Antibody side chains at the surface of a CSD domain-containing protein

The binder covers a surface of the target, a CSD domain-containing protein, where strands display a patch of aromatic side chains, bordered by charged and polar residues in loops and short helices. The binder is an antibody Fv with heavy and light variable domains.

Target sequence: MAKGKVARFFDQKGYGFIEPEGGGKDLFCHINEVEGGQLQEGDTVEYEETEGRKGLQASSVKVV

Starting design: VH: EVQLVQSGAEVKKPGESLKISCKGSGYDFTKYFVGWVRQMPGKGLEWMGIIYLRVNIIRYSPSFQGQVTISADKSITTAYLQWSSLKASDTAMYYCARTDYDFYSLAFALWGQGTLVTVSS VL: DIVMTQTPLSSPVTLGQPASISCRSSQSLLDELGDNDLSWLQQRPGQPPRLLIYEASNRASGVPDRFSGSGAGTDFTLKISRVEAEDVGVYYCMQSGSYPATFGGGTKVEIK

The two are predicted to dock like this:
């Protein structure tokens, strides 16, 4: 499990981006991977990295 | 086989209620979004709204907000489009369509066969 | 709402000849991932729509390579390199990058 911060979340599109705690490229996060179905910019999250169509993305995302 | 199968054609009178269905089969139903598209006779396509099935979030086109209800029953893998009081102007073909989880652009990758709704006095 | 303008409205084409359909959006369709949120749909007579192209230029599964999409920002093109009888129908562009999603008015491709 990795930690990060929600950089942006586009409710109208059903996805957003997580800034990893250790730095690096922001990770795509689909709303289907979000426990509770809601994220807001600035939320602290735990997540797993998984492979998606455009490379690594966040899955099993949980606000902590 | 992966498919969306819609309920059959309907002939209704103004003021009647109607609920049409879109059953998904052959895939994990809640993994994807399902949208509804109207096509009035001889006309183009109109986006009505979409349901995010896993998280049960529904978004309507402003033109259809308050005019229809989008819903789903996950236990039978079925999405619905519903009117409480039909108008003659609701006469159209109605399609359900599914996104692909990997399509971040929300393109409609899979389509139902359509349900023709005729509303006339 | 983003207005999608398609030209031509009708495209009569001789079998085996190319067809080209234009779609212009009132705002850029470039999204936060660097993709253009523009898809192309085919609707054959009496059939539901079928996805041909997503993200402006990617062919959907099972779509022949005679179909190609191009463009970016506000200007997009669908090309059929050699029109076949089965390509008769109405073609729609669709944007899904801005709420609500919207369609172009359609282009009828027919054999002359």
């Amino acid at each position: 499990m990795a930690k990060g911060k929600v950089a942006r979340f586009f409710d109208q599109k059903g996805y957003g981006f997580i800034e990893p705690e250790g730095g690096g490229k922001d990770l795509f996060c689909h709303i289907n991977e979000v426990e509770g179905g809601q994220l807001q910019e600035g939320d602290t999250v735990e997540y797993e990295e998984t492979e998606g169509r455009k490379g690594l993305q966040a899955s099993s995302v949980k606000v902590v | 086989e992966v498919q969306l199968v819609q309920s059959g054609a309907e002939v209704k009178k103004p003021g009647e209620s109607l609920k049409i269905s879109c059953k998904g089969s052959g895939y994990d139903f809640t993994k994807y979004f399902v949208g509804w598209v109207r096509q009035m006779p001889g006309k183009g396509l109109e986006w009505m709204g979409i349901i995010y099935l896993r998280v049960n979030i529904i978004r309507y086109s402003p033109s259809f907000q308050g005019q229809v209800t989008i819903s789903a029953d996950k236990s039978i893998t079925t999405a619905y489009l519903q009117w409480s009081s039909l108008k003659a102007s609701d006469t159209a073909m109605y399609y359900c369509a599914r996104t692909d989880y990997d399509f971040y652009s929300l393109a409609f990758a899979l389509w139902g066969q359509g349900t023709l709704v005729t509303v006339s006095s | 709402d983003i207005v999608m303008t398609q030209t031509p409205l009708s495209s009569p084409v001789t079998l085996g000849q190319p067809a080209s359909i234009s779609c212009r959006s009132s705002q850029s369709l470039l999204d936060e991932l660097g993709d253009n949120d523009l898809s192309w749909l085919q609707q054959r007579p009496g059939q539901p729509p079928r996805l041909l192209i997503y993200e402006a230029s990617n062919r959907a599964s099972g779509v022949p390579d005679r179909f190609s999409g191009s463009g970016a920002g506000t200007d997009f093109t669908l090309k059929i390199s050699r029109v076949e009888a089965e390509d008769v129908g109405v073609y729609y562009c669709m944007q899904s990058g801005s709420y609500p999603a919207t369609f172009g008015g359609g282009t009828k491709v027919e054999i002359k």

Every structure and binding outcome here comes from computation rather than experiment. Numbering runs sequentially along each chain; binder residues are marked heavy or light, and unmarked residues belong to the target. Each trial modifies the reference, the best design so far, and is compared with it.

Trial 1. Problem: Heavy L106 in CDR-H3 rests against K13. What does the replacement heavy L106D do? Solution: Predicted affinity decreases, and the starting design remains the reference. The aspartate finds no lasting partner, and heavy Y52 loses its hydrogen bond to the Q12 backbone. Nonpolar contact with the lysine's carbon chain probably matters more here than an opposite charge.

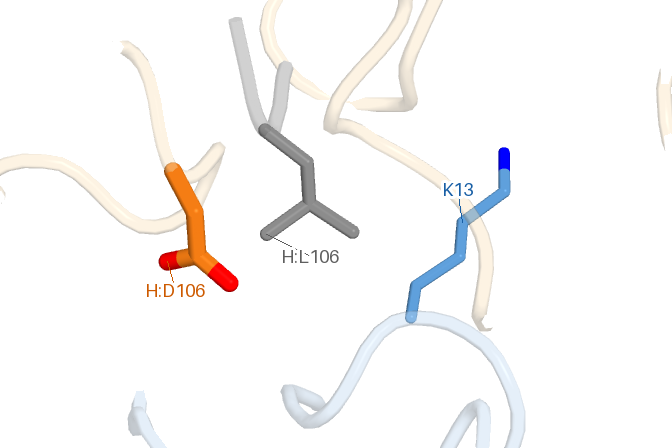
Heavy L106D beside K13, with the old side chain gray, the new one orange and the target's residues blue. Throughout, dashed lines are the polar contacts of just the one model drawn; a bond that most other predictions lack is treated as absent in the text.

Trial 2. Problem: Light L33 in CDR-L1 lies against F17 and F28. How does light L33Y fare? Solution: It scores below the reference and is dropped. No reliable binding pose emerges, so it is only an inference that tyrosine is too bulky or polar for this spot.

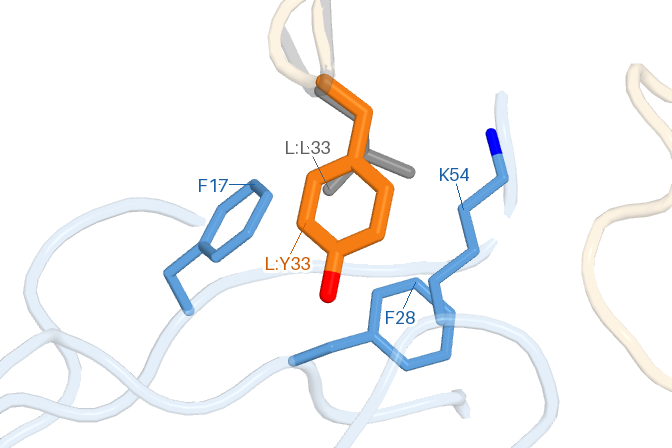
Light L33Y with F17, F28 and K54.

Trial 3. Problem: Light D35 in CDR-L1 forms a salt bridge with K54. What follows from light D35W? Solution: The replacement is computed to be unfavorable and is not kept. Tryptophan leans on R53 and K54, but that contact apparently cannot make up for the lost charge pair.

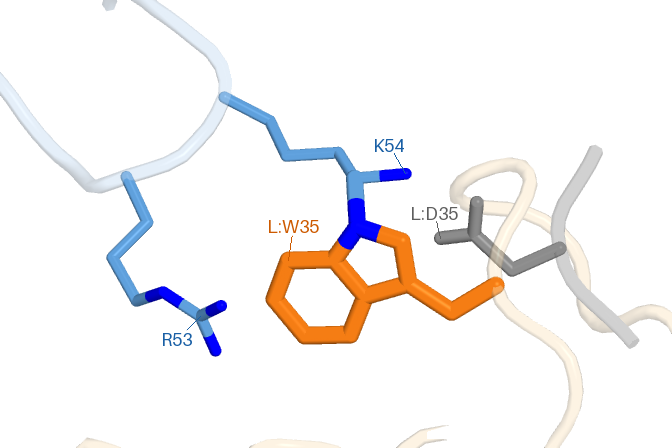
Light D35W beside R53 and K54.

Trial 4. Problem: Heavy Y52 in CDR-H2 hydrogen-bonds to the Q12 backbone. What happens with heavy Y52L? Solution: Predicted affinity is about unchanged, and tyrosine stays. Leucine lacks the hydroxyl and only grazes D11 and G14, suggesting that this hydrogen bond adds little on balance.

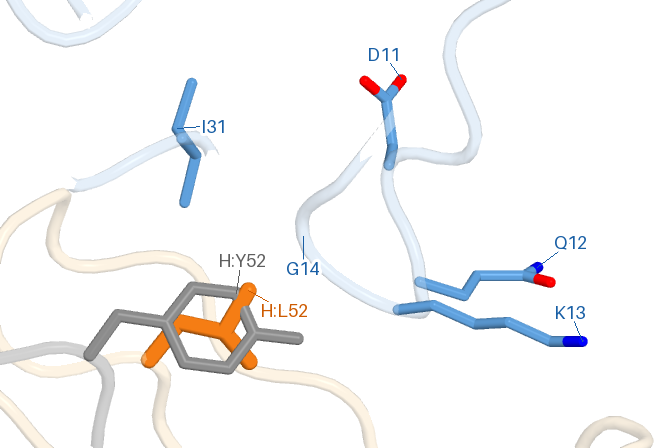
Heavy Y52L with D11, Q12 and G14.

Trial 5. Problem: Light E32 in CDR-L1 touches F10 and F17, pairs with the charge of K13 and hydrogen-bonds to Y15. How does light E32F compare? Solution: It scores about level with the reference, which stands. Phenylalanine keeps the contacts with F10 and F17, while light D37 takes over the K13 salt bridge, perhaps offsetting the lost polar bonds.

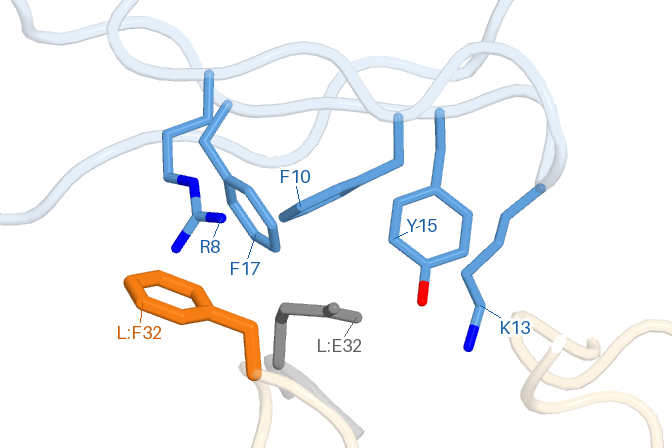
Light E32F among F10, K13, Y15 and F17.

Trial 6. Problem: Heavy I57 in CDR-H2 only brushes I31 and G37. What does heavy I57R do? Solution: Predicted affinity increases, making this the new reference. Arginine forms a salt bridge with D11 and a hydrogen bond to the G37 backbone, and heavy R59 also gains a salt bridge to D11. The long, charged side chain probably exploits polar partners that isoleucine cannot use.

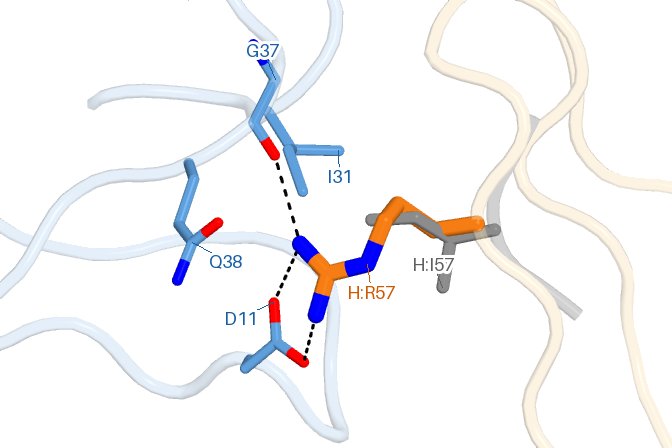
Heavy I57R with D11, I31 and G37.

Trial 7. Problem: Heavy V55 contacts I31 and G37, and heavy Y104 meets F28, R53 and K54. Light E32 engages F10, K13, Y15 and F17, while light L33 touches F17, F28 and K54. What comes of heavy V55I + heavy Y104P + light E32P + light L33A? Solution: The set comes out far behind in the prediction and is discarded. Its pose is uncertain. Shrinking both side chains that cover F28 may contribute, but no single replacement can be blamed.

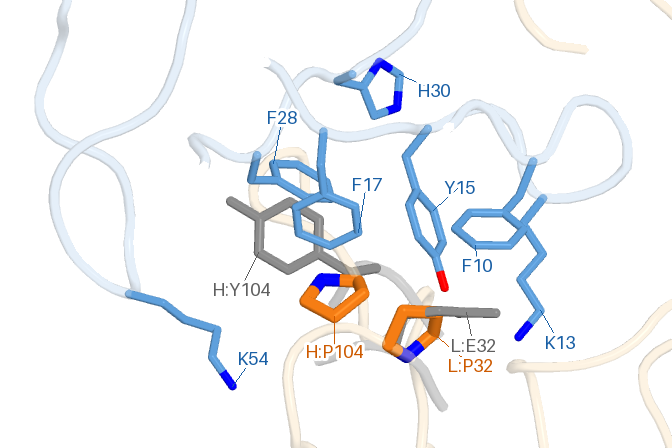
Light E32P and heavy Y104P with F10, Y15, F17 and F28.

Trial 8. Problem: Light E32 still bonds to K13 and Y15 and lies against F10 and F17. What about light E32Y? Solution: It is predicted to be harmless but no clear gain, so the reference stands. Tyrosine contacts R8, F10 and F17, and light D37 again pairs with K13. Ring contacts seem a roughly even trade for glutamate's polar bonds.

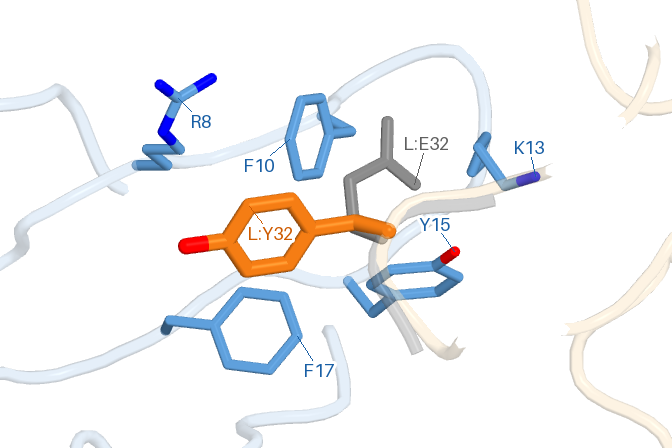
Light E32Y with R8, F10, K13 and F17.

Trial 9. Problem: Heavy R54 touches N32, and heavy R57 bonds to D11 and G37. The heavy F103 backbone hydrogen-bonds to R53, and heavy Y104 contacts F28, R53 and K54. How does heavy R54I + heavy R57Y + heavy F103W + heavy Y104W fare? Solution: Predicted affinity decreases sharply, and none is kept. Heavy W104 spreads over Y15, F28, H30 and K54, but heavy I54 has no stable partner, heavy W103 scarcely reaches R53, and heavy Y57 rests on Q12. Losing the bonds of heavy R57 plausibly explains part of this joint result.

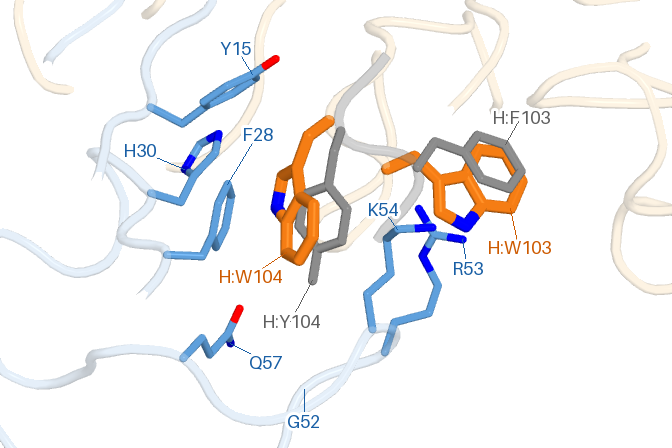
Heavy Y104W and heavy F103W with Y15, F28, H30, R53 and K54.

Trial 10. Problem: Heavy R57 and heavy R59 both pair with D11, the former also bonding to G37. Heavy Y101 lies against H30 and N32, and light E32 engages F10, K13, Y15 and F17. What results from heavy R57H + heavy R59Y + heavy Y101T + light E32P? Solution: The set comes out ahead in the prediction, and all four enter the reference. Light P32 nestles against F10, K13, Y15 and F17, while heavy Y59 touches D11 and Q12 and hydrogen-bonds to the D11 backbone. Heavy H57 has no persistent contact, and heavy T101 just grazes N32. Closer shape matching may outweigh the lost salt bridges, though the credit cannot be divided.

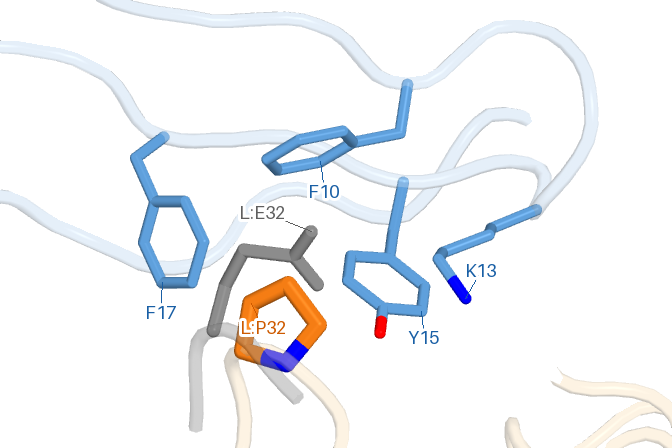
Light E32P among F10, K13, Y15 and F17.

Trial 11. Problem: Heavy D102 in CDR-H3 hydrogen-bonds through its backbone to R53. What does heavy D102N change? Solution: Predicted affinity holds about steady, and aspartate stays. Asparagine makes the same backbone bond, suggesting that the negative charge matters little.

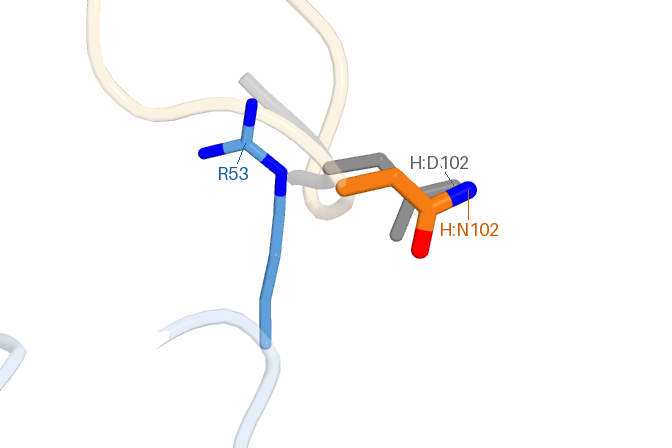
Heavy D102N beside R53.

Trial 12. Problem: Heavy K31 contacts N32, and heavy Y59 meets D11 and Q12. Heavy Y104 covers Y15, F28, H30 and R53, while light P32 sits against F10, K13, Y15 and F17. What follows from heavy K31Y + heavy Y59R + heavy Y104P + light P32E? Solution: The set scores far below the reference and is dropped. Heavy Y31 keeps the N32 contacts and light E32 recovers its polar bonds, but heavy R59 hardly reaches Q12 and heavy P104 retains only Y15 and F28. Proline may cover too little or distort CDR-H3, although no trial isolates it.

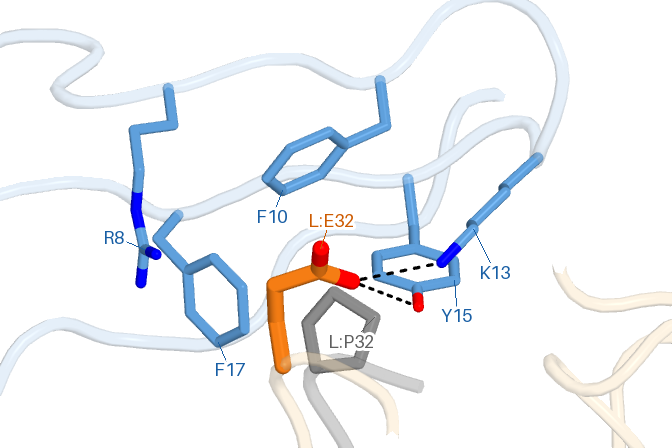
Light P32E with F10, K13, Y15 and F17.

Trial 13. Problem: Heavy K31 in CDR-H1 leans on N32 and hydrogen-bonds to it through its own backbone. How does heavy K31L fare? Solution: Predicted affinity increases greatly, and this becomes the reference. Leucine keeps only the backbone bond, so its own contacts do not explain the gain. Heavy F33 regains H30 and I31, and heavy Y52 shifts its hydrogen bond from N32 to the Q12 backbone, suggesting that the loops settle more favorably.

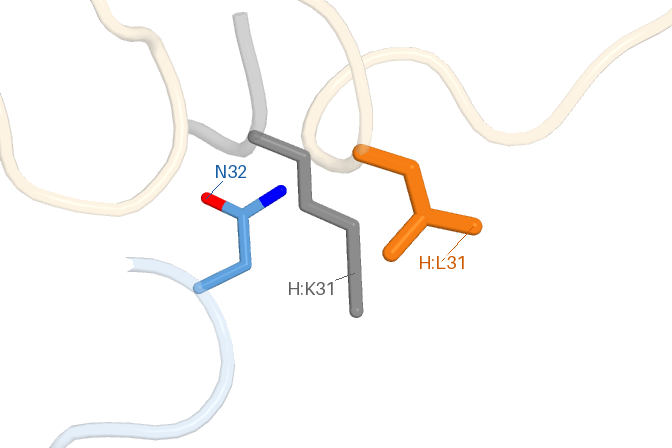
Heavy K31L beside N32.

Trial 14. Problem: The heavy D102 backbone still bonds to R53. What does heavy D102N do in this reference? Solution: The prediction is roughly a tie, so aspartate remains. Asparagine now only skims R53, which suggests that even the backbone bond contributes little.

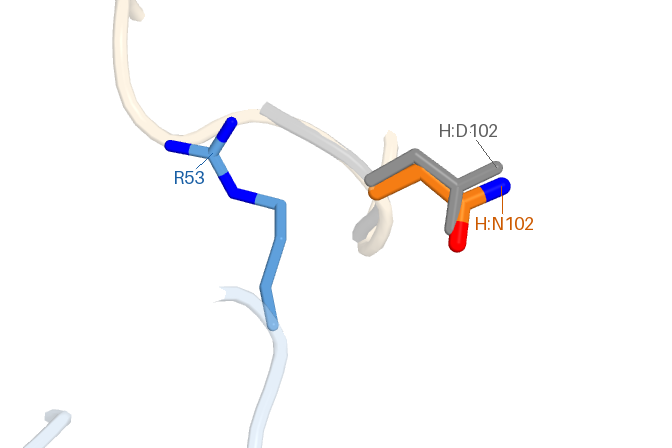
Heavy D102N with R53.

Trial 15. Problem: Light Y99 in CDR-L3 lies along Q12 and hydrogen-bonds to that residue's backbone. What happens with light Y99S? Solution: It is predicted to be harmful and is not kept. Serine still touches and hydrogen-bonds to Q12, but the bonds from this position and heavy Y52 to the Q12 backbone disappear. Tyrosine's reach may help hold this edge in place.

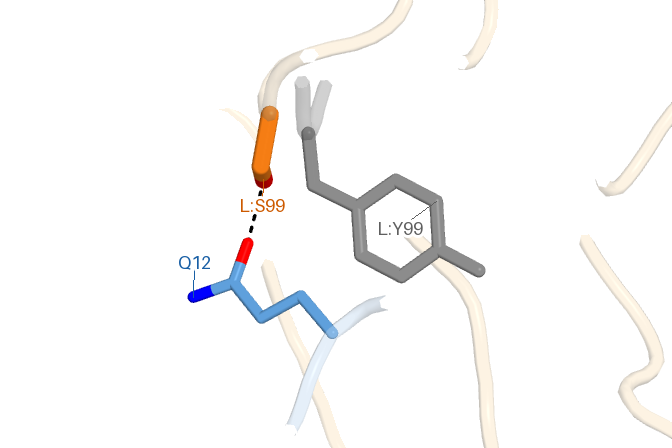
Light Y99S beside Q12.

Trial 16. Problem: Light L33 now sits against Y15, F17 and F28. How does light L33E compare? Solution: It is computed to be strongly unfavorable, and leucine stays. No dependable pose is found. Burying a charge against aromatic rings is probably costly, and the earlier tyrosine result also points to a preference for a medium-sized nonpolar side chain.

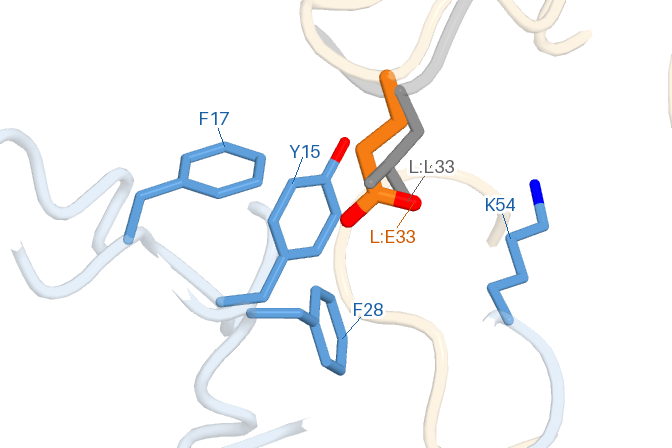
Light L33E laid onto the earlier design's pose, with Y15, F17, F28 and K54.

Trial 17. Problem: Heavy Y32 in CDR-H1 makes only glancing contact with N32. What does heavy Y32W do? Solution: It comes out behind in the prediction and is dropped. Tryptophan touches N32 just as faintly, so the contacts do not explain the result.

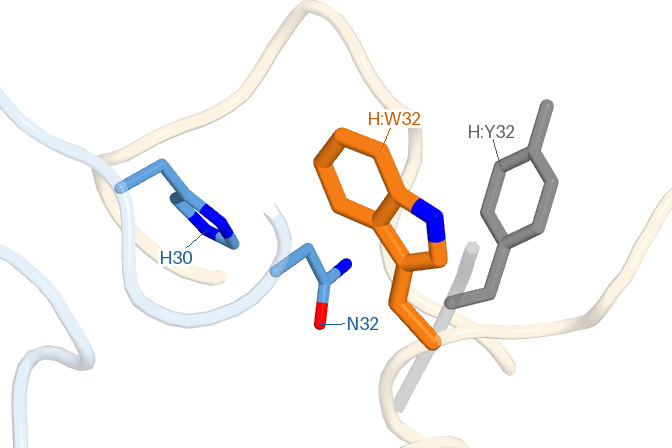
Heavy Y32W with H30 and N32.

The best design overall comes from trial 13 and scores far above the start in the prediction. It carries heavy K31L + heavy I57H + heavy R59Y + heavy Y101T + light E32P.

Final design: VH: EVQLVQSGAEVKKPGESLKISCKGSGYDFTLYFVGWVRQMPGKGLEWMGIIYLRVNHIYYSPSFQGQVTISADKSITTAYLQWSSLKASDTAMYYCARTDTDFYSLAFALWGQGTLVTVSS VL: DIVMTQTPLSSPVTLGQPASISCRSSQSLLDPLGDNDLSWLQQRPGQPPRLLIYEASNRASGVPDRFSGSGAGTDFTLKISRVEAEDVGVYYCMQSGSYPATFGGGTKVEIK

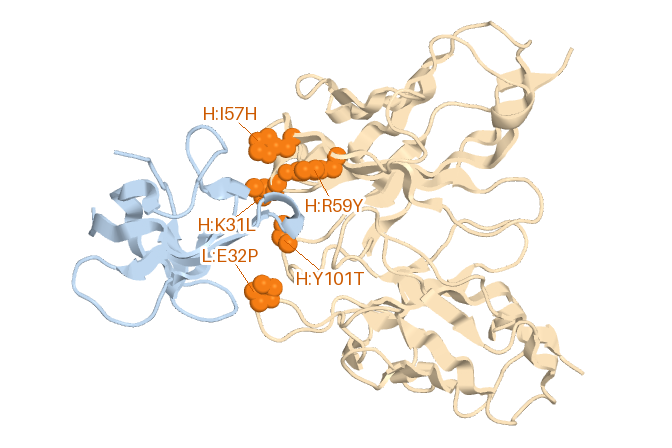
The whole final complex, with the target pale blue, the binder pale orange and the side chains that differ from the start as orange spheres.

The predictions favor a binder that covers the target's aromatic patch with largely nonpolar side chains: light L33 on Y15, F17 and F28, and heavy Y104 on Y15, F28 and H30. Light position 32 is more permissive, accepting glutamate, an aromatic ring or, in combination, proline. Around the patch, they favor an acid at light 35 for K54, leucine at heavy 106 against K13, and tyrosine at light 99 along Q12.

Near D11 and G37, they favor polar partners, either arginine at heavy 57 or the jointly introduced heavy H57 and heavy Y59, which bond to the target's backbone in the final model. Leucine at heavy 31 brings the largest predicted gain from a single replacement, probably indirectly. The predictions argue against acids at light 33 or heavy 106, large rings at light 33 or light 35, serine at light 99 and tryptophan at heavy 32. Replacing heavy Y104 also looks risky, though that evidence comes only from combined replacements.